User: An arginine on one helix of the bacterial endoribonuclease HigB shares a surface with neighbouring phenylalanines and the start of the chain. I have a nanobody design directed at that site.

Target: MILSFKHKGLARFFEHGSKSGIQAQHADRLRLILGRLHVATAARDMDLAGLRLHALKGERKSVWSVWVSGNWRVTFQFVGRDVELVDYEDYH

Starting nanobody: QWQLVESGGGLVQAGGSLRLSCTASGFISWKPVMGWYRQTAGNEREWVALIWYDGFTQYADSVKGRFTISRDNAKNTVYLQMNSLKPEDTAVYYCTARKFKRGELDSEYYWGQGTPVTVSS

Predicted complex (target, then binder):
């Protein structure tokens, strides 16, 4: 289950579908990602075609990333079987 | 304070059907993401189905095509229609809803007390 977010707009979108804090064209993609994250129990449950799952390196070595669109990513980490610190980043 | 109350569990033969209900006992001004989980003795809770605020649904592979989640927002109720039941579906079924806290980034979840389902062979 998702226990926390780093991104307020993404948290509101997950809670009640508000698009005001996200890019509106990402809504369907973000719903797919968030829905899968909410029920995932390990990072490899996110290893789906087109998501480009990969682990980050360096100081963020416990963080995983999936692709949204263009330069946009959703990042997250596991605590046991739950997901924390879900973020929505424009890489660059 | 509001609570989630599950009902509709019971004993049914394999191939049978049950409809579970989950009603919020208080007022909910938002439409949280809600779901069903199940648990057998000595095991972790297993996700079954999820419904979003706009009616979008997701299912575990083990129940896809047999179970249907739905929501009646006027009644603050979520349903799980369970068809073609198998002995492997025997569990305590729990309803959950994400608790909204204004301005909070942390998620808390409400859980029902559970409704037992037994599927005999």
């Amino acid at each position: 289950m998702i226990l926390s977010f780093k991104h307020k707009g993404l948290a509101r979108f997950f809670e009640h579908g508000s698009k005001s804090g996200i890019q509106a064209q990402h809504a369907d993609r973000l719903r797919l990602i968030l829905g899968r994250l909410h029920v995932a129990t390990a990072a490899r449950d996110m290893d789906l075609a087109g998501l480009r799952l990969h682990a980050l390196k360096g100081e963020r070595k416990s963080v995983w990333s999936v692709w949204v669109s263009g330069n946009w990513r959703v990042t997250f980490q596991f605590v046991g079987r739950d997901v924390e610190l879900v973020d929505y980043e424009d890489y660059h | 304070q509001w609570q989630l109350v599950e009902s509709g569990g019971g004993l049914v033969q394999a191939g049978g059907s049950l409809r579970l209900s989950c009603t919020a006992s208080g007022f909910i001004s938002w439409k949280p993401v809600m779901g069903w989980y199940r648990q057998t003795a000595g095991n972790e809770r297993e996700w079954v189905a999820l419904i979003w605020y706009d009616g979008f649904t997701q299912y575990a592979d083990s129940v896809k095509g047999r179970f249907t989640i739905s929501r009646d927002n006027a009644k603050n109720t979520v349903y799980l229609q369970m068809n073609s039941l198998k002995p492997e579906d025997t569990a305590v079924y729990y309803c959950t809803a994400r608790k909204f806290k204004r301005g909070e980034l942390d998620s808390e979840y409400y859980w029902g007390q559970g409704t037992p389902v037994t599927v005999s062979s």

How do they meet?

Advisor: The structures and binding outcomes here all come from computation, not measurement. With each chain numbered sequentially, without an antibody scheme, that arginine is target Arg31. The binder's CDR2 loop gathers around it, while CDR3 runs along the target's N-terminal stretch and reaches target Phe14 and Glu15. Each mutant builds on the template, meaning the best design so far.

User: In the model, does Lys99→Arg tighten or loosen the complex?

Advisor: Neither; the modelled complex is about as tight, so the template stays. At this CDR3 position, both lysine and arginine only graze target Glu15. Binder Phe100 and Ser107 pick up contacts, without a clear benefit.

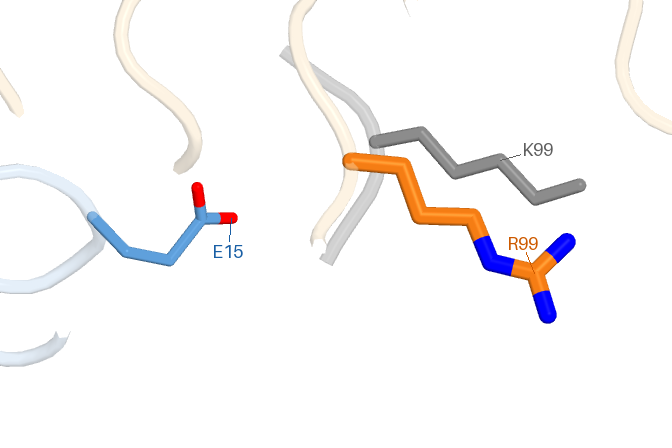
Lys99→Arg beside target Glu15, with the old side chain gray, the new one orange and target residues blue. Throughout, dashed lines are the polar contacts of just the one model drawn; the discussion ignores those that don't recur across predictions.

User: Which binds more tightly, the Asp54→Glu mutant or the template?

Advisor: The template, by a wide predicted margin. Asp54 in CDR2 forms a salt bridge with target Arg31, whereas the mutant cannot be placed reliably. Glutamate keeps the charge but is longer, which suggests that reach matters here.

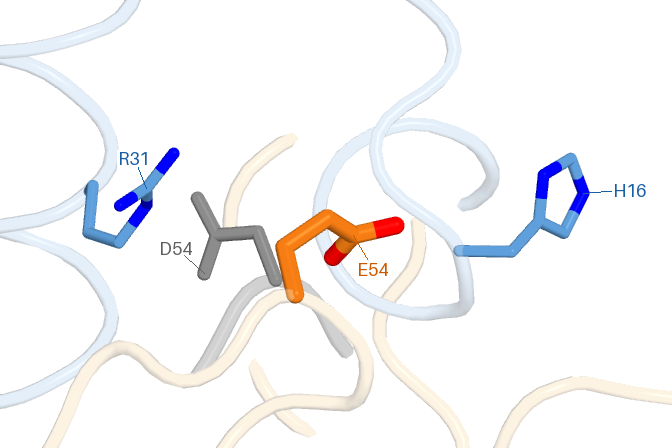
Asp54→Glu laid onto the template's pose, with target His16 and Arg31.

User: Does Phe56→Glu improve binding?

Advisor: No, it is predicted to be roughly neutral and is not kept. Phe56 in CDR2 rests against target Arg31, and glutamate does likewise, without forming a salt bridge. That contact apparently does not require a ring.

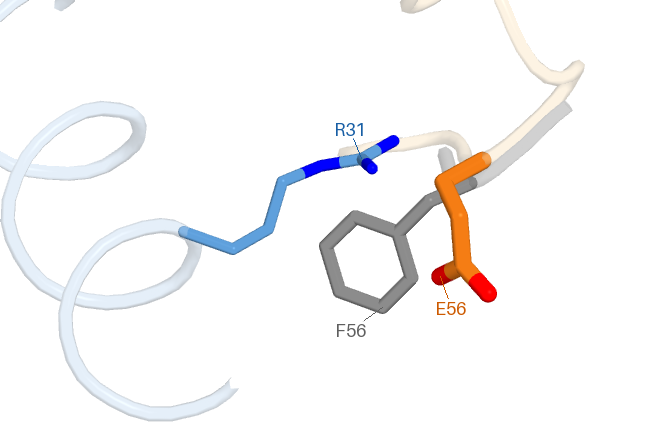
Phe56→Glu beside target Arg31.

User: Does Tyr109→Ile make the association less stable?

Advisor: Yes, the computed association is less stable. Tyr109 in CDR3 lies against target Met1, Ile2 and His38 and hydrogen-bonds to the Ile2 backbone. Isoleucine, shorter and without a hydroxyl, meets only target Met1 and Leu3. Binder Arg98 takes over the vacated contacts but gives up its salt bridge to target Glu15, probably a poor exchange.

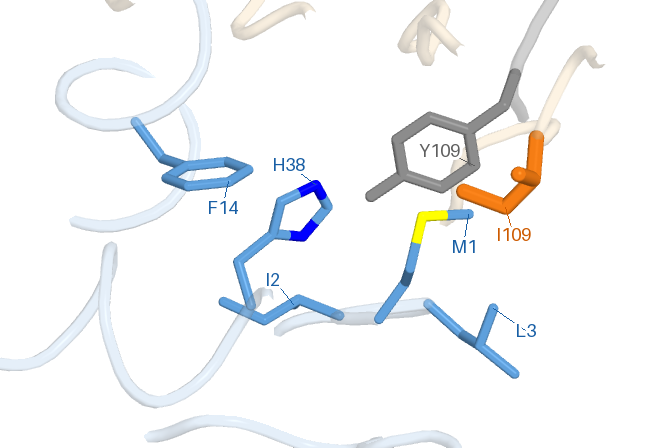
Tyr109→Ile with target Met1, Ile2, Leu3 and His38.

User: Does Trp52→Glu tighten or loosen the modelled complex?

Advisor: It loosens the modelled complex greatly. Trp52 in CDR2 spans target Phe14, Arg31, Leu34 and Gly35, and with glutamate no dependable binding arrangement emerges. An opposite charge near target Arg31 seems no substitute for a broad ring over this largely nonpolar patch.

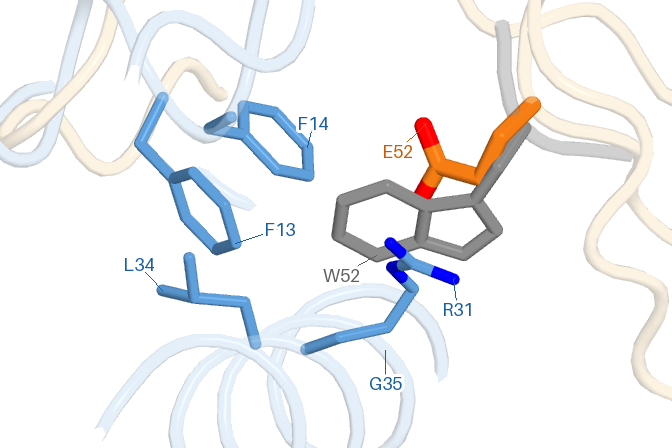
Trp52→Glu laid onto the template's pose, with target Phe13, Phe14, Arg31, Leu34 and Gly35.

User: Compare Leu50→Glu/Phe56→Leu with the template: which binds more tightly?

Advisor: The template is predicted to bind far more tightly. In its CDR2, Leu50 touches target His38 and Phe56 touches target Arg31; the mutant's placement is uncertain. Since position 56 tolerates glutamate, burying a charge at 50 is the likelier problem, but neither replacement is tested alone.

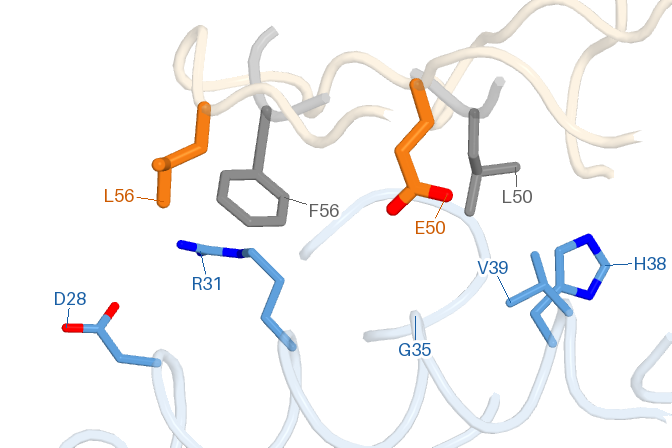
Leu50→Glu/Phe56→Leu with target Arg31, Gly35, His38 and Val39.

User: Does Ser107→Leu improve binding?

Advisor: Yes, predicted binding improves, and this mutant becomes the template. The CDR3 residue keeps its backbone hydrogen bond with target Leu3, and leucine now reaches target Phe14, plausibly burying more nonpolar surface. Binder Phe100 also gains contact with target Ala11, and binder Glu104 forms a salt bridge with target Arg12.

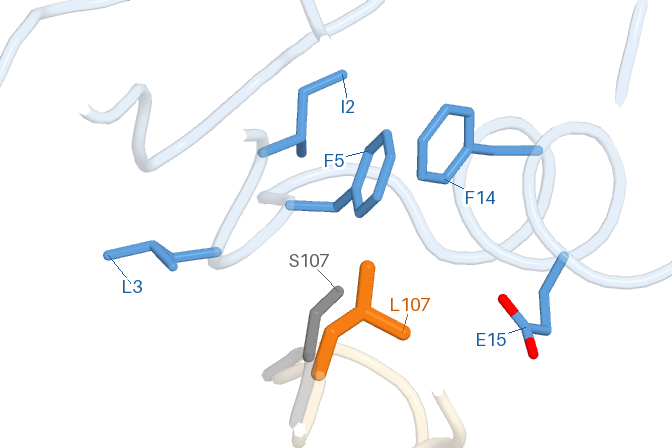
Ser107→Leu with target Ile2, Leu3, Phe5 and Phe14.

User: Does Phe100→Leu destabilize the association?

Advisor: No, the computed association becomes more stable, so Leu100 joins Leu107 in the template. Phe100 in CDR3 touches target Ala11 and Glu15. Leucine keeps both, adds target Arg12, and hydrogen-bonds through its backbone to Glu15.

The smaller side chain may let the interface resettle. Binder Val33 gains a backbone hydrogen bond with target Glu15, and binder Tyr37 a hydrogen bond to target His38, although some packing is lost, including binder Leu50 against that histidine.

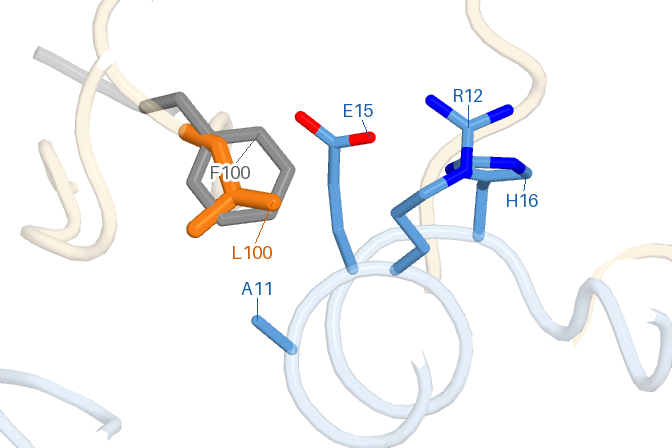
Phe100→Leu with target Ala11, Arg12, Glu15 and His16.

User: Does Arg98→Trp tighten or loosen the complex?

Advisor: Neither; modelled binding is essentially unchanged, and the template keeps arginine. Arg98 in CDR3 now lies against target Phe14 and hydrogen-bonds to its backbone. Tryptophan does both and also reaches target His38. Binder Tyr109 gains a hydrogen bond to that histidine while binder Leu107 loses packing against target Leu3, so the changes may cancel.

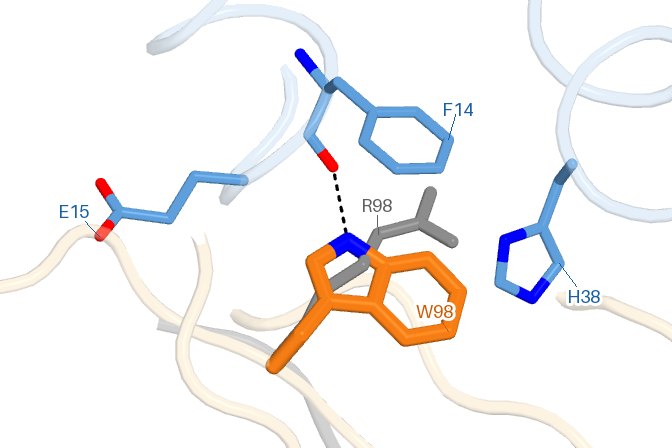
Arg98→Trp with target Phe14, Glu15 and His38.

User: Which holds the target more tightly, Tyr53→Ser/Thr57→Leu or the template?

Advisor: The template does, in the prediction. Neither original CDR2 residue has a persistent target contact there. Ser53 touches target His16 and hydrogen-bonds to its backbone, Leu57 makes no lasting contact, and binder Trp52 loses target Gly17. These contacts do not clearly explain the decline, and neither replacement can be singled out.

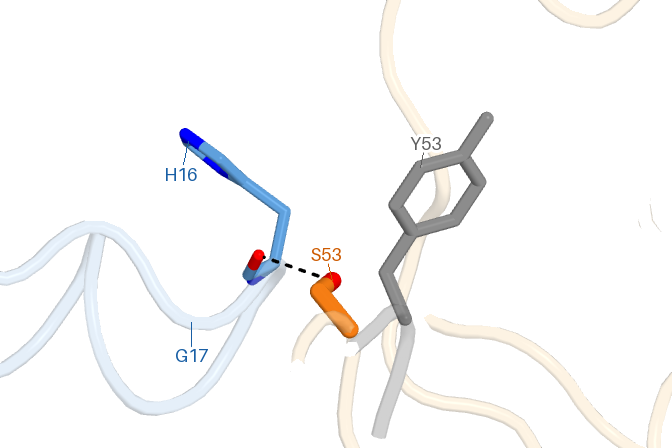
Tyr53→Ser with target His16 and Gly17.

User: Does Trp52→Phe improve binding?

Advisor: No, it makes predicted binding much worse. In this template, Trp52 covers target Phe13, Gly17 and Arg31, while phenylalanine meets target Phe14 and Arg31. Binder Gln58 and Arg98 also lose their hydrogen bonds to the target backbone. Being aromatic appears insufficient; the larger indole may hold the surrounding interface in position.

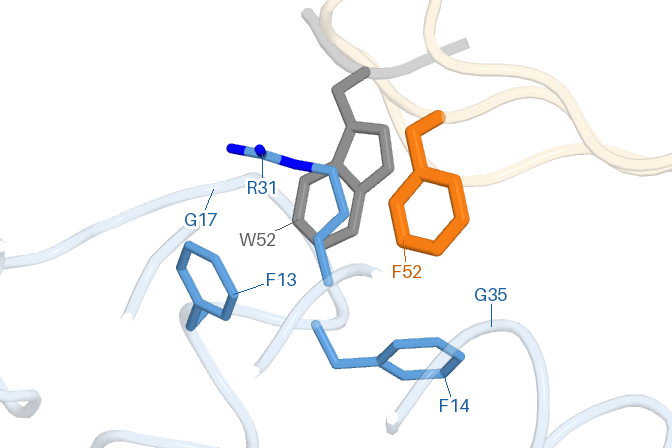
Trp52→Phe with target Phe13, Phe14, Gly17 and Arg31.

User: On the current template, does Lys99→Arg make the association less stable?

Advisor: Yes, the modelled association is less stable. Either side chain still only brushes target Glu15, but binder Tyr109 loses its packing against target Ile2. The local contacts offer little explanation. A replacement that is neutral in the starting design need not stay neutral as its surroundings change.

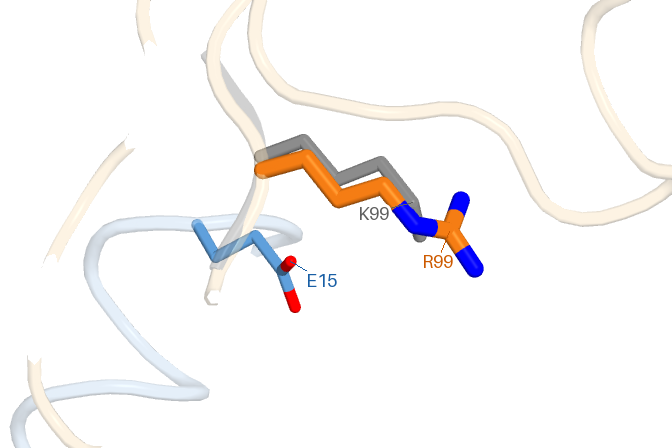
Lys99→Arg beside target Glu15.

User: Does Gln58→Leu tighten or loosen the complex?

Advisor: It loosens the computed complex. Gln58 in CDR2 hydrogen-bonds to the backbone of target Arg31. Leucine's side chain cannot do that and merely skims target Arg31, Leu32 and Gly35, so it seems to surrender a polar contact for little packing.

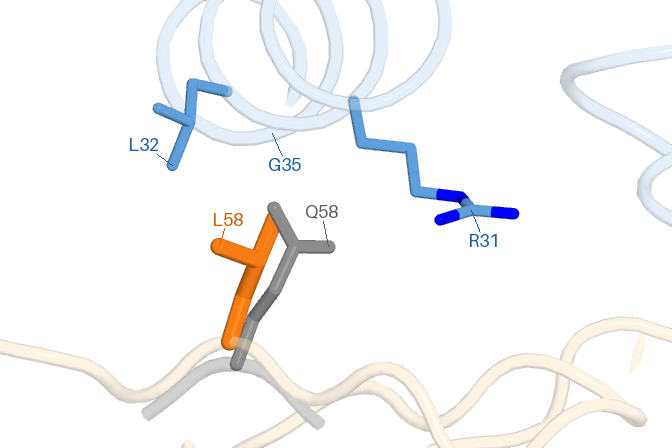
Gln58→Leu with target Arg31, Leu32 and Gly35.

User: Compare Tyr53→Ser/Arg98→Trp with the template: which binds more tightly?

Advisor: The mutant is predicted to, and both replacements enter the template. Ser53 hydrogen-bonds to the backbone of target His16, where tyrosine has no lasting contact. Trp98 preserves arginine's interactions with target Phe14 and adds target His38. Binder Trp52 trades target Gly17 for Leu34, and binder Lys99 settles against target Glu15.

Trp98 alone is neutral, and Ser53 with Leu57 is unfavorable. The benefit may therefore depend on the pairing, though Ser53 is never tested by itself.

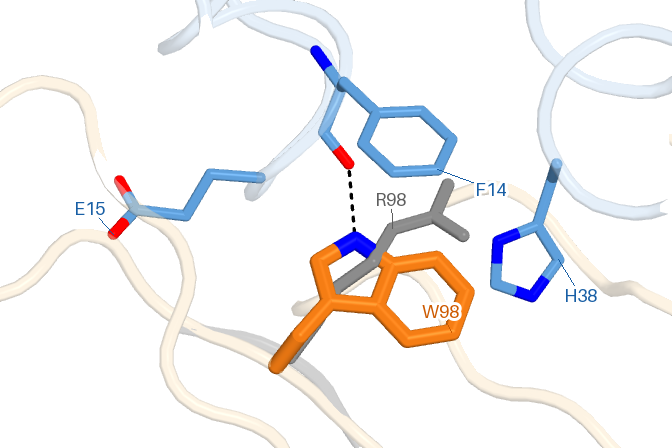
Arg98→Trp with target Phe14, Glu15 and His38.

User: Does Val33→Tyr improve binding?

Advisor: No, predicted binding is far worse. Val33 in CDR1 shares a backbone hydrogen bond with target Glu15. Tyrosine instead bonds to the backbones of target Phe13 and Gly17 and lies along Phe14 through Gly17, while binder Gln58 loses its bond to target Arg31. Despite the added contacts, the bulky ring may push the partners out of alignment.

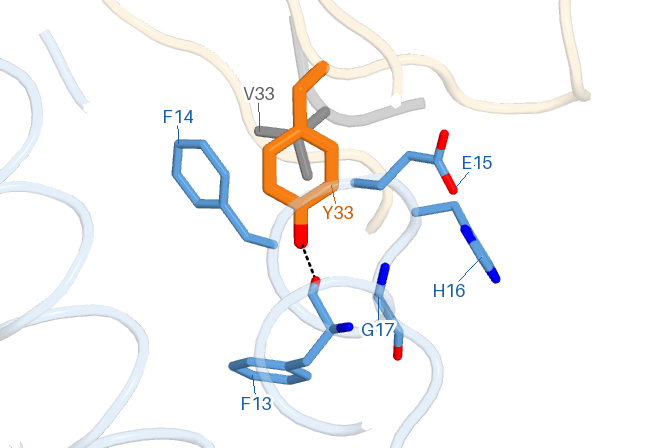
Val33→Tyr with target Phe13, Phe14, Glu15, His16 and Gly17.

User: Does Leu107→Gly make the association less stable?

Advisor: Yes, much less stable in the model. Leu107 now nestles among target Ile2, Phe5 and Phe14. Glycine retains the backbone hydrogen bond with target Leu3 but none of that packing, and binder Trp98 loses its bond to the target Phe14 backbone. An unfilled hydrophobic patch and a more flexible loop are both plausible costs.

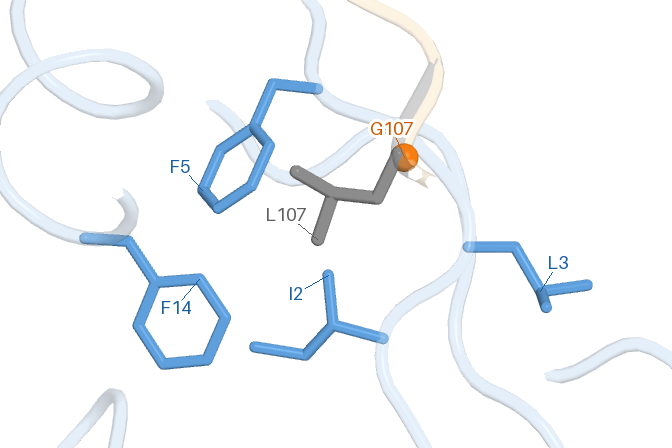
Leu107→Gly with target Ile2, Leu3, Phe5 and Phe14.

User: Does Trp52→Tyr/Phe56→Asp tighten or loosen the complex?

Advisor: It loosens the modelled complex sharply. Trp52 contacts target Phe13, Phe14, Arg31 and Leu34, of which tyrosine keeps only Arg31. Asp56 turns phenylalanine's packing against that arginine into a salt bridge, yet this does not compensate. Losing the indole is the likely cause, given the other mutants at 52, although this pair does not isolate it.

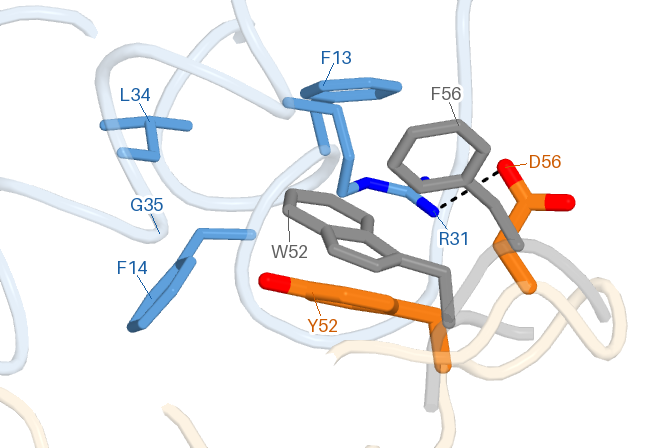
Trp52→Tyr/Phe56→Asp with target Phe13, Phe14, Arg31 and Leu34.

User: Which binds more tightly, Asp106→Leu/Leu107→Glu or the template?

Advisor: The template, by a large computed margin. CDR3 position 106 hardly reaches target Leu3 and Ser4 with either side chain. Glu107 keeps the backbone bond to target Leu3 and still meets Phe5 and Phe14, but loses Ile2. Binder Leu100 also lets go of target Arg12 and Glu15. A carboxylate among nonpolar residues is probably costly, though the replacement at 106 may contribute.

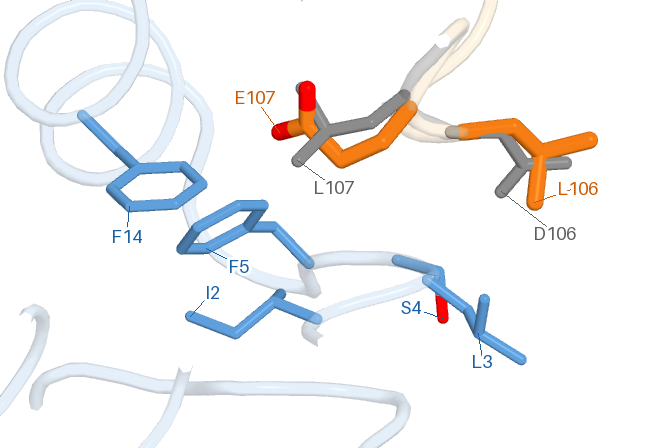
Asp106→Leu/Leu107→Glu with target Ile2, Leu3, Ser4, Phe5 and Phe14.

User: Which design comes out best overall?

Advisor: The one carrying Tyr53→Ser/Arg98→Trp/Phe100→Leu/Ser107→Leu. It is predicted to bind far better than the starting nanobody, and its interface is modelled with confidence.

Its sequence: QWQLVESGGGLVQAGGSLRLSCTASGFISWKPVMGWYRQTAGNEREWVALIWSDGFTQYADSVKGRFTISRDNAKNTVYLQMNSLKPEDTAVYYCTAWKLKRGELDLEYYWGQGTPVTVSS

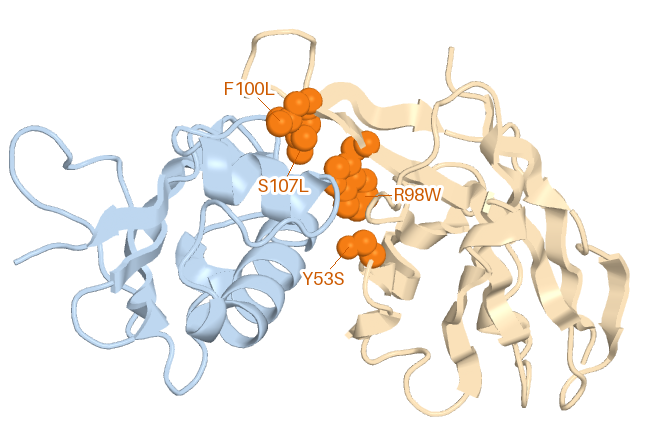
The whole final complex, with the target pale blue, the binder pale orange and side chains that differ from the start as orange spheres.

User: What does this target want from a binder?

Advisor: Around target Arg31, the predictions favor a CDR2 with tryptophan at 52 to cover the adjacent nonpolar patch, a short acidic side chain at 54 for the salt bridge, and glutamine at 58 to bond to the backbone. Binder position 56 looks more tolerant.

Along the target's N-terminal stretch, they favor backbone pairing through binder residues 105 and 107, with leucine at 107 against target Ile2, Phe5 and Phe14, and tyrosine at 109 linking that stretch to target His38. Leucine at binder position 100 suits target Ala11, Arg12 and Glu15, and binder Ser53 and Trp98 are favored together.

In the binder, the predictions argue against shrinking Trp52, lengthening Asp54, putting a bulky ring at 33, stripping the side chain from 107, or exchanging the hydrogen-bonding side chains at 58 and 109 for aliphatic ones. Arginine at 99 is neutral at best. Acidic residues at 50 and 107 also look unfavorable, though that evidence comes only from paired replacements.